User: The target is a cupin domain-containing protein from Aneurinibacillus: MQVVKLKNLIEEKQIARAKVLSFDKGDIVNLQVKTGEKIARHQTPCDAVVTVVSGEVLFSAGEEAVRLTPGMLIHLKPHEDHELLAIEDASLLVMKIGENRNCGHHG

The starting minibinder is: GPYSSEEILIRQGKEIAEEHGFEAVIEKELKFFPKLGRWGWVYILKVRVPGSKAIVSLIVKPDRQYLKANKDSPDSEKVFRVLYSLFFI

Predicted structure:
Amino acid sequence: MQVVKLKNLIEEKQIARAKVLSFDKGDIVNLQVKTGEKIARHQTPCDAVVTVVSGEVLFSAGEEAVRLTPGMLIHLKPHEDHELLAIEDASLLVMKIGENRNCGHHG
Amino acid sequence: GPYSSEEILIRQGKEIAEEHGFEAVIEKELKFFPKLGRWGWVYILKVRVPGSKAIVSLIVKPDRQYLKANKDSPDSEKVFRVLYSLFFI
Repeated sequence: MQVVKLKNLIEEKQIARAKVLSFDKGDIVNLQVKTGEKIARHQTPCDAVVTVVSGEVLFSAGEEAVRLTPGMLIHLKPHEDHELLAIEDASLLVMKIGENRNCGHHG
Repeated sequence: GPYSSEEILIRQGKEIAEEHGFEAVIEKELKFFPKLGRWGWVYILKVRVPGSKAIVSLIVKPDRQYLKANKDSPDSEKVFRVLYSLFFI
């Protein structure tokens, strides 16, 4: 059993990432983003699930946009373009699903 | 804050690349983006395994970011794994 307590990473940073769990079939990254900061549209070769721990983001994928708040999850298919904008200071979990090292390959 | 989201990403990319023992250099170019109706920076992080001819570039624009390599090799694959695992959701 692995237990992780998330930390506030954006007291002095505008955007922060920490890999908080890693195992054979996945990685979990804590992404923290201050209000008004963004991550421009991009894609990955892996299935991913994104959930909001605190705050709010505008999450866009393909031609759709959703306001993500705590209690919501979104699934991203491989190669699905996405971007986000923090509406409030946000902490997200990004769960990359599949063979952990294979998510680093380009198509 | 003092840096744009794009500049933050490219700087964090350089730090992680160097932490993994790669060579990394940031370049930037000011370009007009017709879709956005404004000028903006294009940031390029060029990353390689020391001594390798393979270069993986992280390109960060105001509206898109992506990776590309000048050649496919085991070295470029190592760099892709590091950058993909940490930067792309």

Where do they meet?

Model: The binder's first helix lies against target Gln14, Ile15, Arg17 and Lys38, and its fourth strand pairs with target Arg41. Its second helix meets the target's C-terminal loop, while its last residue, Ile89, nestles among target Leu31, His82 and Val94. All structures and binding changes here are computed predictions, not measurements.

User: Is the mutant with Ile8 to Thr and Ile89 to Asn a weaker or stronger partner for the target?

Model: Much weaker, the prediction says. Ile8 rested on target Gln14 and Ile15, and Ile89 occupied a largely hydrophobic site. Polar replacements probably suit these spots poorly, but the mutant cannot be placed reliably, and neither mutation is isolated.

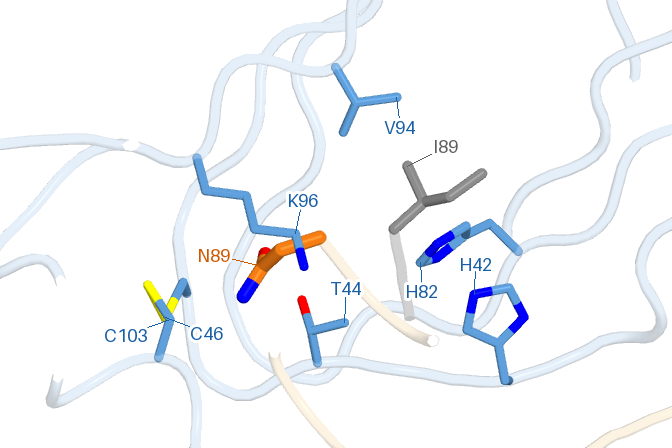
Ile89 to Asn overlaid on the starting pose, old side chain gray and new orange, with target residues including His42, His82 and Val94 in blue. Each close-up shows one of several predicted models, with close polar atoms joined by dashes; the text counts only contacts that most of the models share.

User: What do Phe80 to Leu and Phe88 to Tyr do to binding?

Model: They weaken predicted binding. Phe80 only grazed target Gly104, whereas Phe88 lay against target His42, making it the likelier sensitive position. The mutant's own contacts are uncertain.

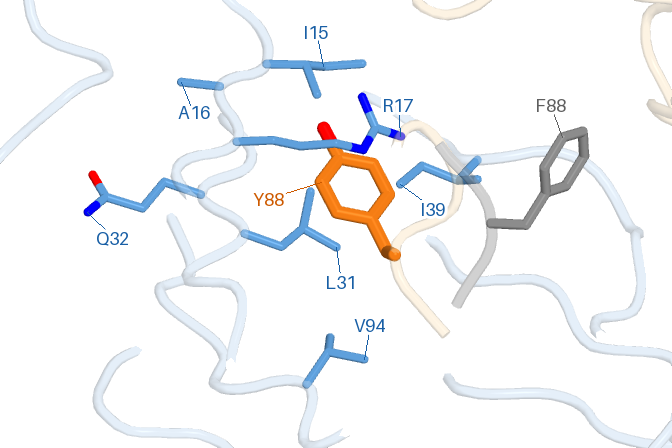
Phe88 to Tyr overlaid on the starting pose, with target Arg17, Leu31 and Ile39.

User: Is binding lost with Pro2 to Phe, Leu9 to Gln and Arg64 to Ile?

Model: No, a large gain is predicted, and this mutant becomes the template for further mutations. Leu9 hardly reached target Arg17, but Gln9 hydrogen-bonds to it and rests against target Ile15. Ile64 gives up a salt bridge to target Asp81 while removing a positive charge beside target Arg41. Position 2 stays peripheral. The new bond and reduced repulsion may both help.

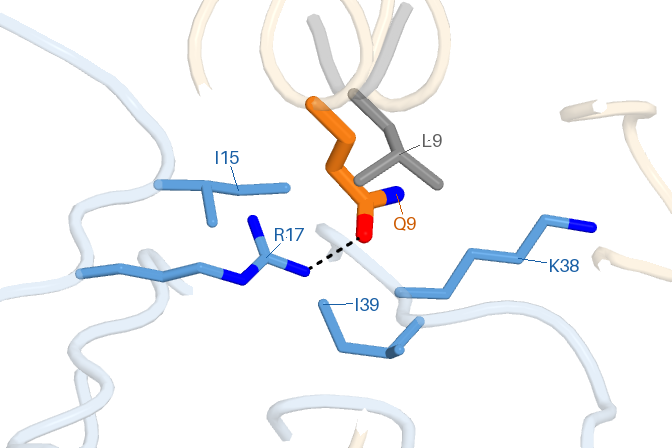
Leu9 to Gln, with target Ile15 and Arg17.

User: Do Gln65 to Met and Glu77 to His strengthen the binder's hold?

Model: Yes, modelled binding strengthens, making this the new template. Met65 keeps the backbone bond to target Arg41 and the contact with target His42. Glu77 had no steady partner in the previous template, whereas His77 hydrogen-bonds to target Arg101 and Asn102. Binder Arg81 and Tyr84 also gain contacts with that loop.

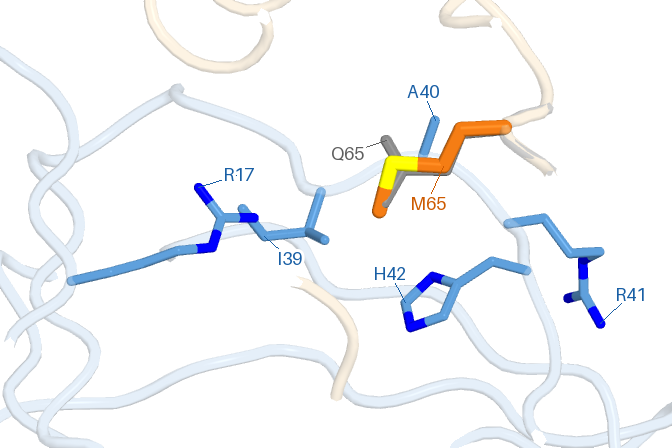
Gln65 to Met, with target Ala40, Arg41 and His42.

User: Would His77 to Glu with Phe80 to Lys be a gain or a loss?

Model: Neither, as computed, so the template stays. Glu77 loses the hydrogen bonds to target Arg101 and Asn102, and position 80 makes little contact either way. Those bonds therefore seem dispensable, although the accompanying lysine clouds the comparison.

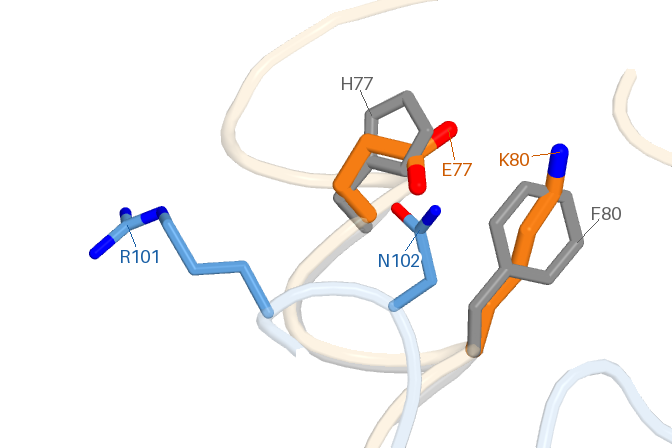
His77 to Glu and Phe80 to Lys, with target Arg101 and Asn102.

User: Would Phe2 to Ser and Leu86 to Asp hurt how the binder sticks?

Model: Yes, they're predicted to hurt. Position 2 still just brushes target Gln14. Leu86 lay across target Lys19 and Asp27, and Asp86 forms a salt bridge with that lysine instead. This may not repay the lost packing, particularly near another carboxylate.

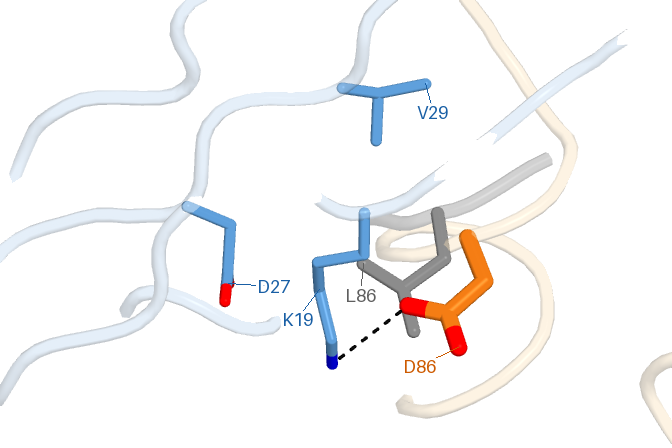
Leu86 to Asp, with target Lys19, Asp27 and Val29.

User: Do Gln9 to Asn, Gln12 to Tyr and Lys61 to Glu make a weaker or stronger partner?

Model: Weaker, it appears from the model. The shorter Asn9 still bonds to target Arg17 but loses its packing. Tyr12 trades hydrogen bonds with target Ile15 and Arg17 for one with target Lys13, while position 61 remains marginal. The two glutamines may simply fit this strand better.

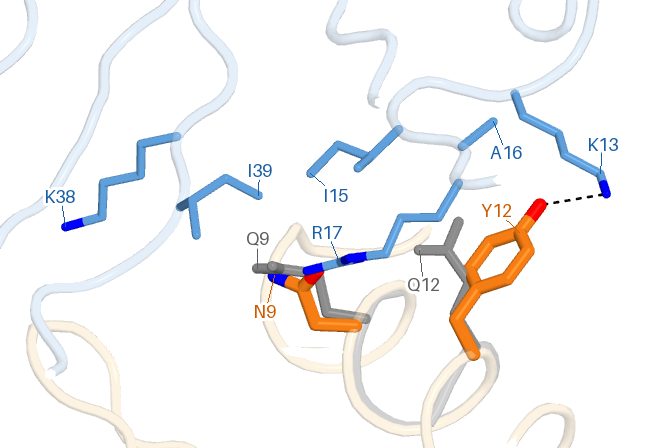
Gln9 to Asn and Gln12 to Tyr, with target Lys13, Ile15 and Arg17.

User: What happens to binding with Gln9 to Leu, Ile64 to Arg and Leu86 to Asp?

Model: It is expected to weaken. Leu9 touches target Ile15 and Ile39 but loses the bond to target Arg17. Arg64 regains its salt bridge to target Asp81 along with its like-charged neighbour, target Arg41, and Asp86 again swaps packing for a salt bridge. Any of these could contribute.

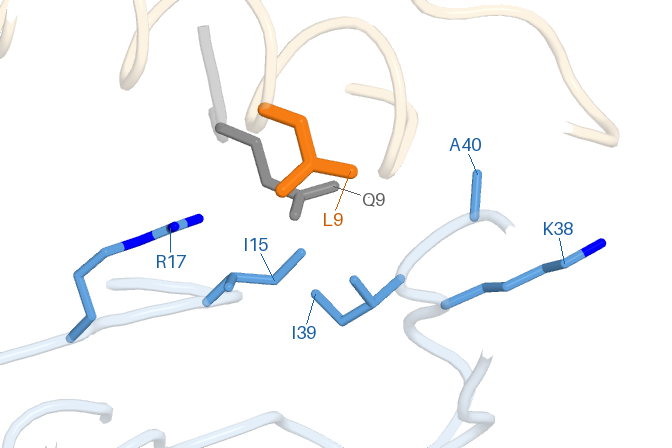
Gln9 to Leu, with target Ile15, Arg17 and Ile39.

User: Is binding lost with Asp72 to Ser and Leu86 to Asp?

Model: Yes, predicted binding declines. Ser72 drops a salt bridge to target Arg101, while Asp86 pairs with target Lys19. All three mutants carrying Asp86 fall behind, which suggests leucine's packing matters, though it never changes alone.

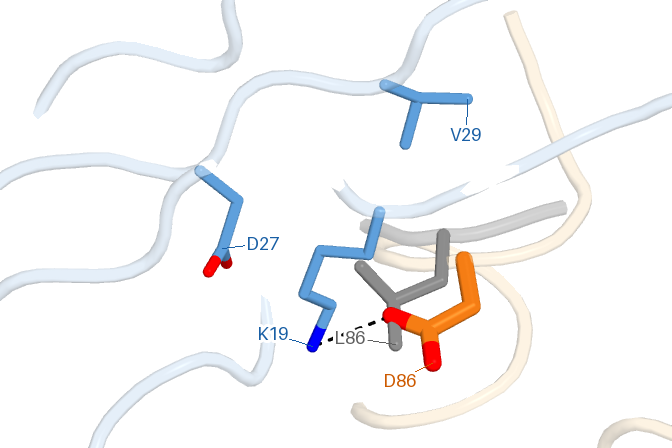
Leu86 to Asp, with target Lys19 and Asp27.

User: Do Met65 to Val, Tyr84 to His and Leu86 to Asn tighten the binder's grip?

Model: No, computed binding gets far weaker. Val65 keeps the strand pairing but loses target His42. The smaller His84 retains target Pro45 but not target Thr44 or Asn102, and Asn86 only skims target Lys19. Thinner packing at three places is the likely cost.

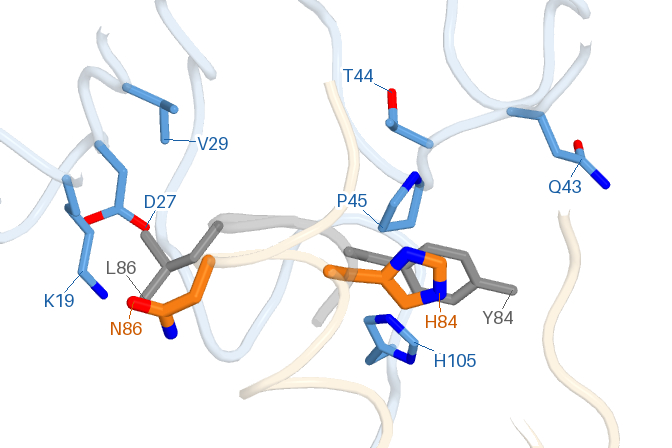
Tyr84 to His and Leu86 to Asn, with target Lys19, Asp27, Thr44 and Pro45.

User: Would Ser85 to Gly, Phe87 to Thr and Phe88 to Tyr be a gain or a loss?

Model: A large predicted loss. Gly85 lacks the hydroxyl that bonded to target Asp27, and Thr87 lacks the ring that lay against target Arg17. Tyr88 adds a contact with target Gln43. All three keep their backbone bonds, which points to the side chains.

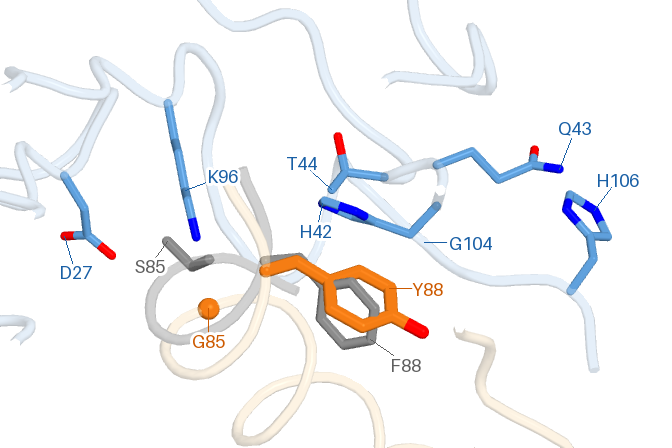
Phe88 to Tyr and Ser85 to Gly, with target Asp27, His42 and Lys96.

User: Would Asp63 to Ser, Ile64 to Ala and Leu86 to Pro hurt binding?

Model: Yes, badly, according to the prediction. Positions 63 and 64 make little contact before or after. Pro86 gains a backbone bond to target Arg17 but stops covering target Lys19 and Asp27. Lacking an amide hydrogen, proline may also disturb the helix.

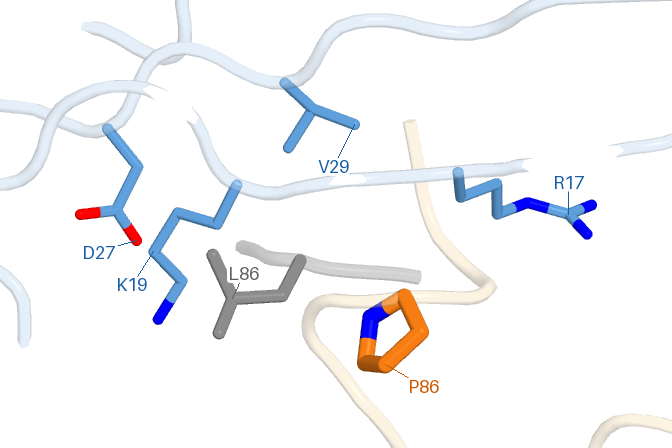
Leu86 to Pro, with target Arg17, Lys19 and Asp27.

User: Is the mutant with Gln12 to Ser, Met65 to Gln and Arg81 to Ser a weaker or stronger partner?

Model: Far weaker in the model, which finds no dependable arrangement for it. Gln12 bonded to target Ile15 and Arg17, and Arg81 stretched along target Arg101 to Cys103. Serine is probably too short for either role. Gln65 restores the starting residue.

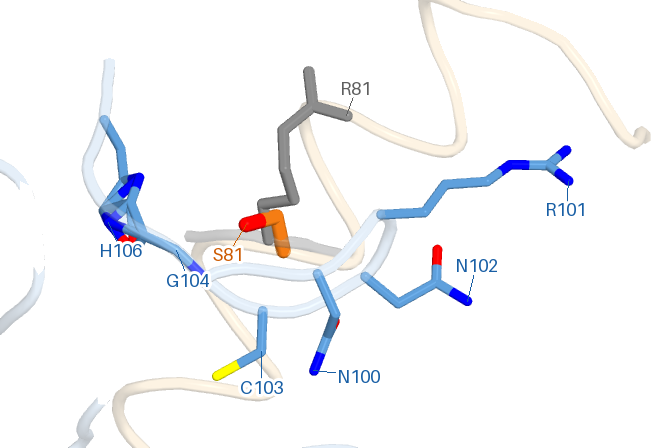
Arg81 to Ser overlaid on the template's pose, with target Arg101, Asn102 and Cys103.

User: What do Met65 to Phe, Arg81 to Met and Leu86 to Lys do to binding?

Model: They sharply weaken predicted binding, leaving the new contacts uncertain. Methionine cannot reproduce Arg81's hydrogen bond to the backbone of target Arg101. Lys86 may pack poorly beside target Lys19, and Phe65 may crowd target His42.

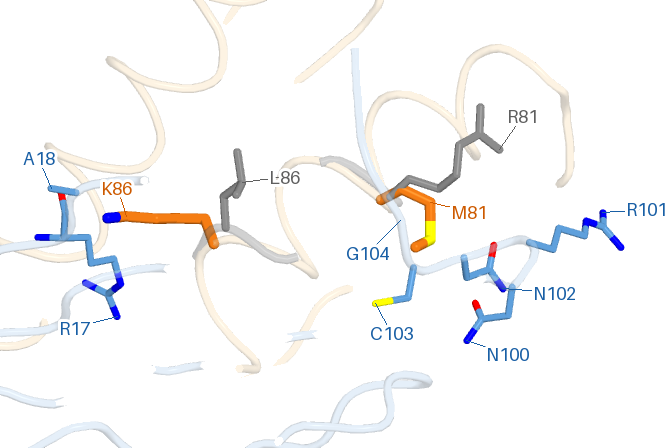
Arg81 to Met and Leu86 to Lys overlaid on the template's pose, with target Arg17, Arg101 and Asn102.

User: Is binding lost with Phe2 to His and Ser5 to Arg?

Model: No, it's predicted to be preserved, and the template stays. His2 loses a faint contact with target Gln14. Ser5 scarcely reached the target, whereas Arg5 forms a salt bridge with target Glu37 and leans on target Lys38, to no evident benefit.

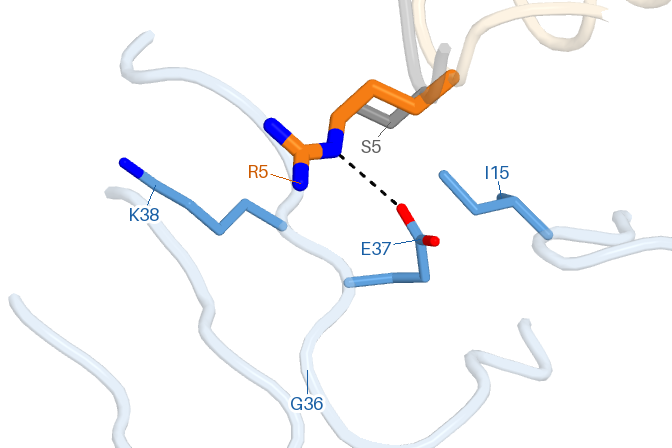
Ser5 to Arg, with target Glu37 and Lys38.

User: Do Phe2 to His, Met65 to Ile and Phe88 to Tyr strengthen the hold?

Model: No, modelled binding gets much weaker. His2 settles against target Gln14, and Ile65 shifts from target His42 to target Ala40. Tyr88 keeps phenylalanine's contacts with target His42 and Thr44, while binder Gln9 loses packing against target Arg17. These changes don't readily explain so large a drop.

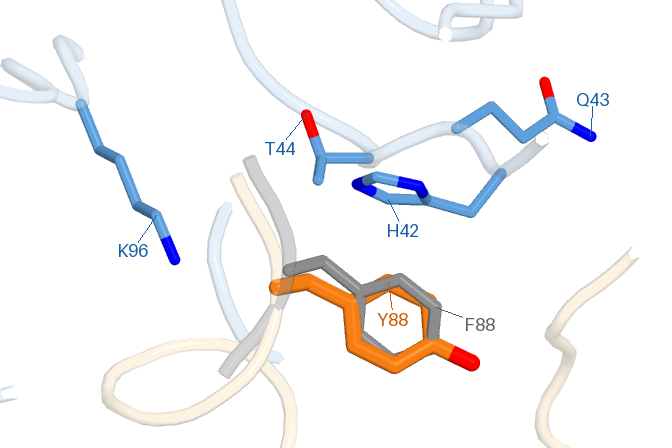
Phe88 to Tyr, with target His42, Thr44 and Lys96.

User: Would Ile16 to Met and Phe88 to His be a gain or a loss?

Model: A large computed loss. Met16 gives up a slight contact with target Arg17. His88 still meets target His42 but loses target Thr44, and its backbone bond moves from target Lys96 to target Arg17 as the binder shifts. Together with the tyrosine mutants, this suggests a preference for a nonpolar ring.

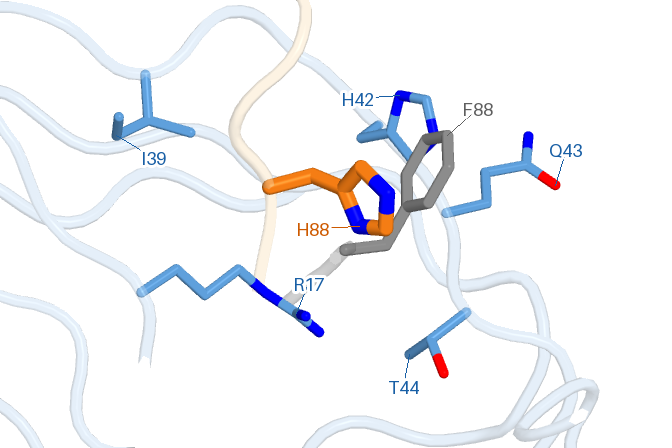
Phe88 to His, with target Arg17, His42 and Thr44.

User: Which design comes out best?

Model: The template carrying Pro2 to Phe, Leu9 to Gln, Arg64 to Ile, Gln65 to Met and Glu77 to His, which is predicted to bind far better than the start: GFYSSEEIQIRQGKEIAEEHGFEAVIEKELKFFPKLGRWGWVYILKVRVPGSKAIVSLIVKPDIMYLKANKDSPDSHKVFRVLYSLFFI

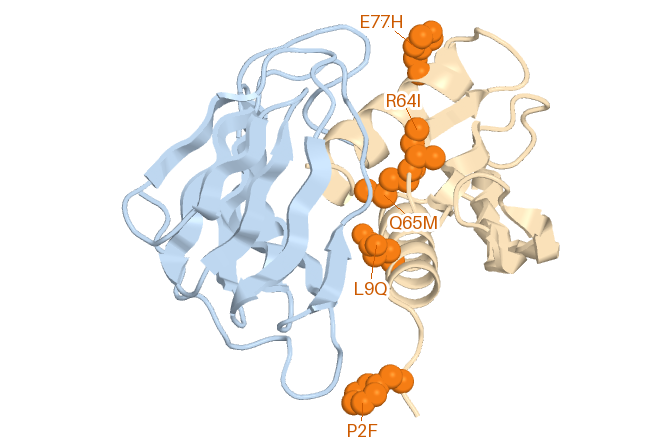
The final complex, target pale blue and binder pale orange, with side chains that differ from the start as orange spheres.

User: What does this target want from a binder?

Model: The predictions favor a closely packed binder C-terminus: Tyr84 against target Thr44 and Pro45, Ser85 bonding to target Asp27, Leu86 across target Lys19, phenylalanines at 87 and 88 against target Arg17 and His42, and Ile89 in the hydrophobic site around target Leu31 and Val94.

Around that core, they favor glutamines at 9 and 12 bonding to target Arg17, an uncharged residue at 64, Met65 against target His42, and Asp72 and Arg81 engaging target Arg101. Binder positions 2, 5, 77 and 80 look more tolerant.

Because the mutations come in groups, each preference is an inference. The predictions argue most consistently against polar residues or proline at 86 and polar rings at 88, and a new salt bridge is no assurance of a gain.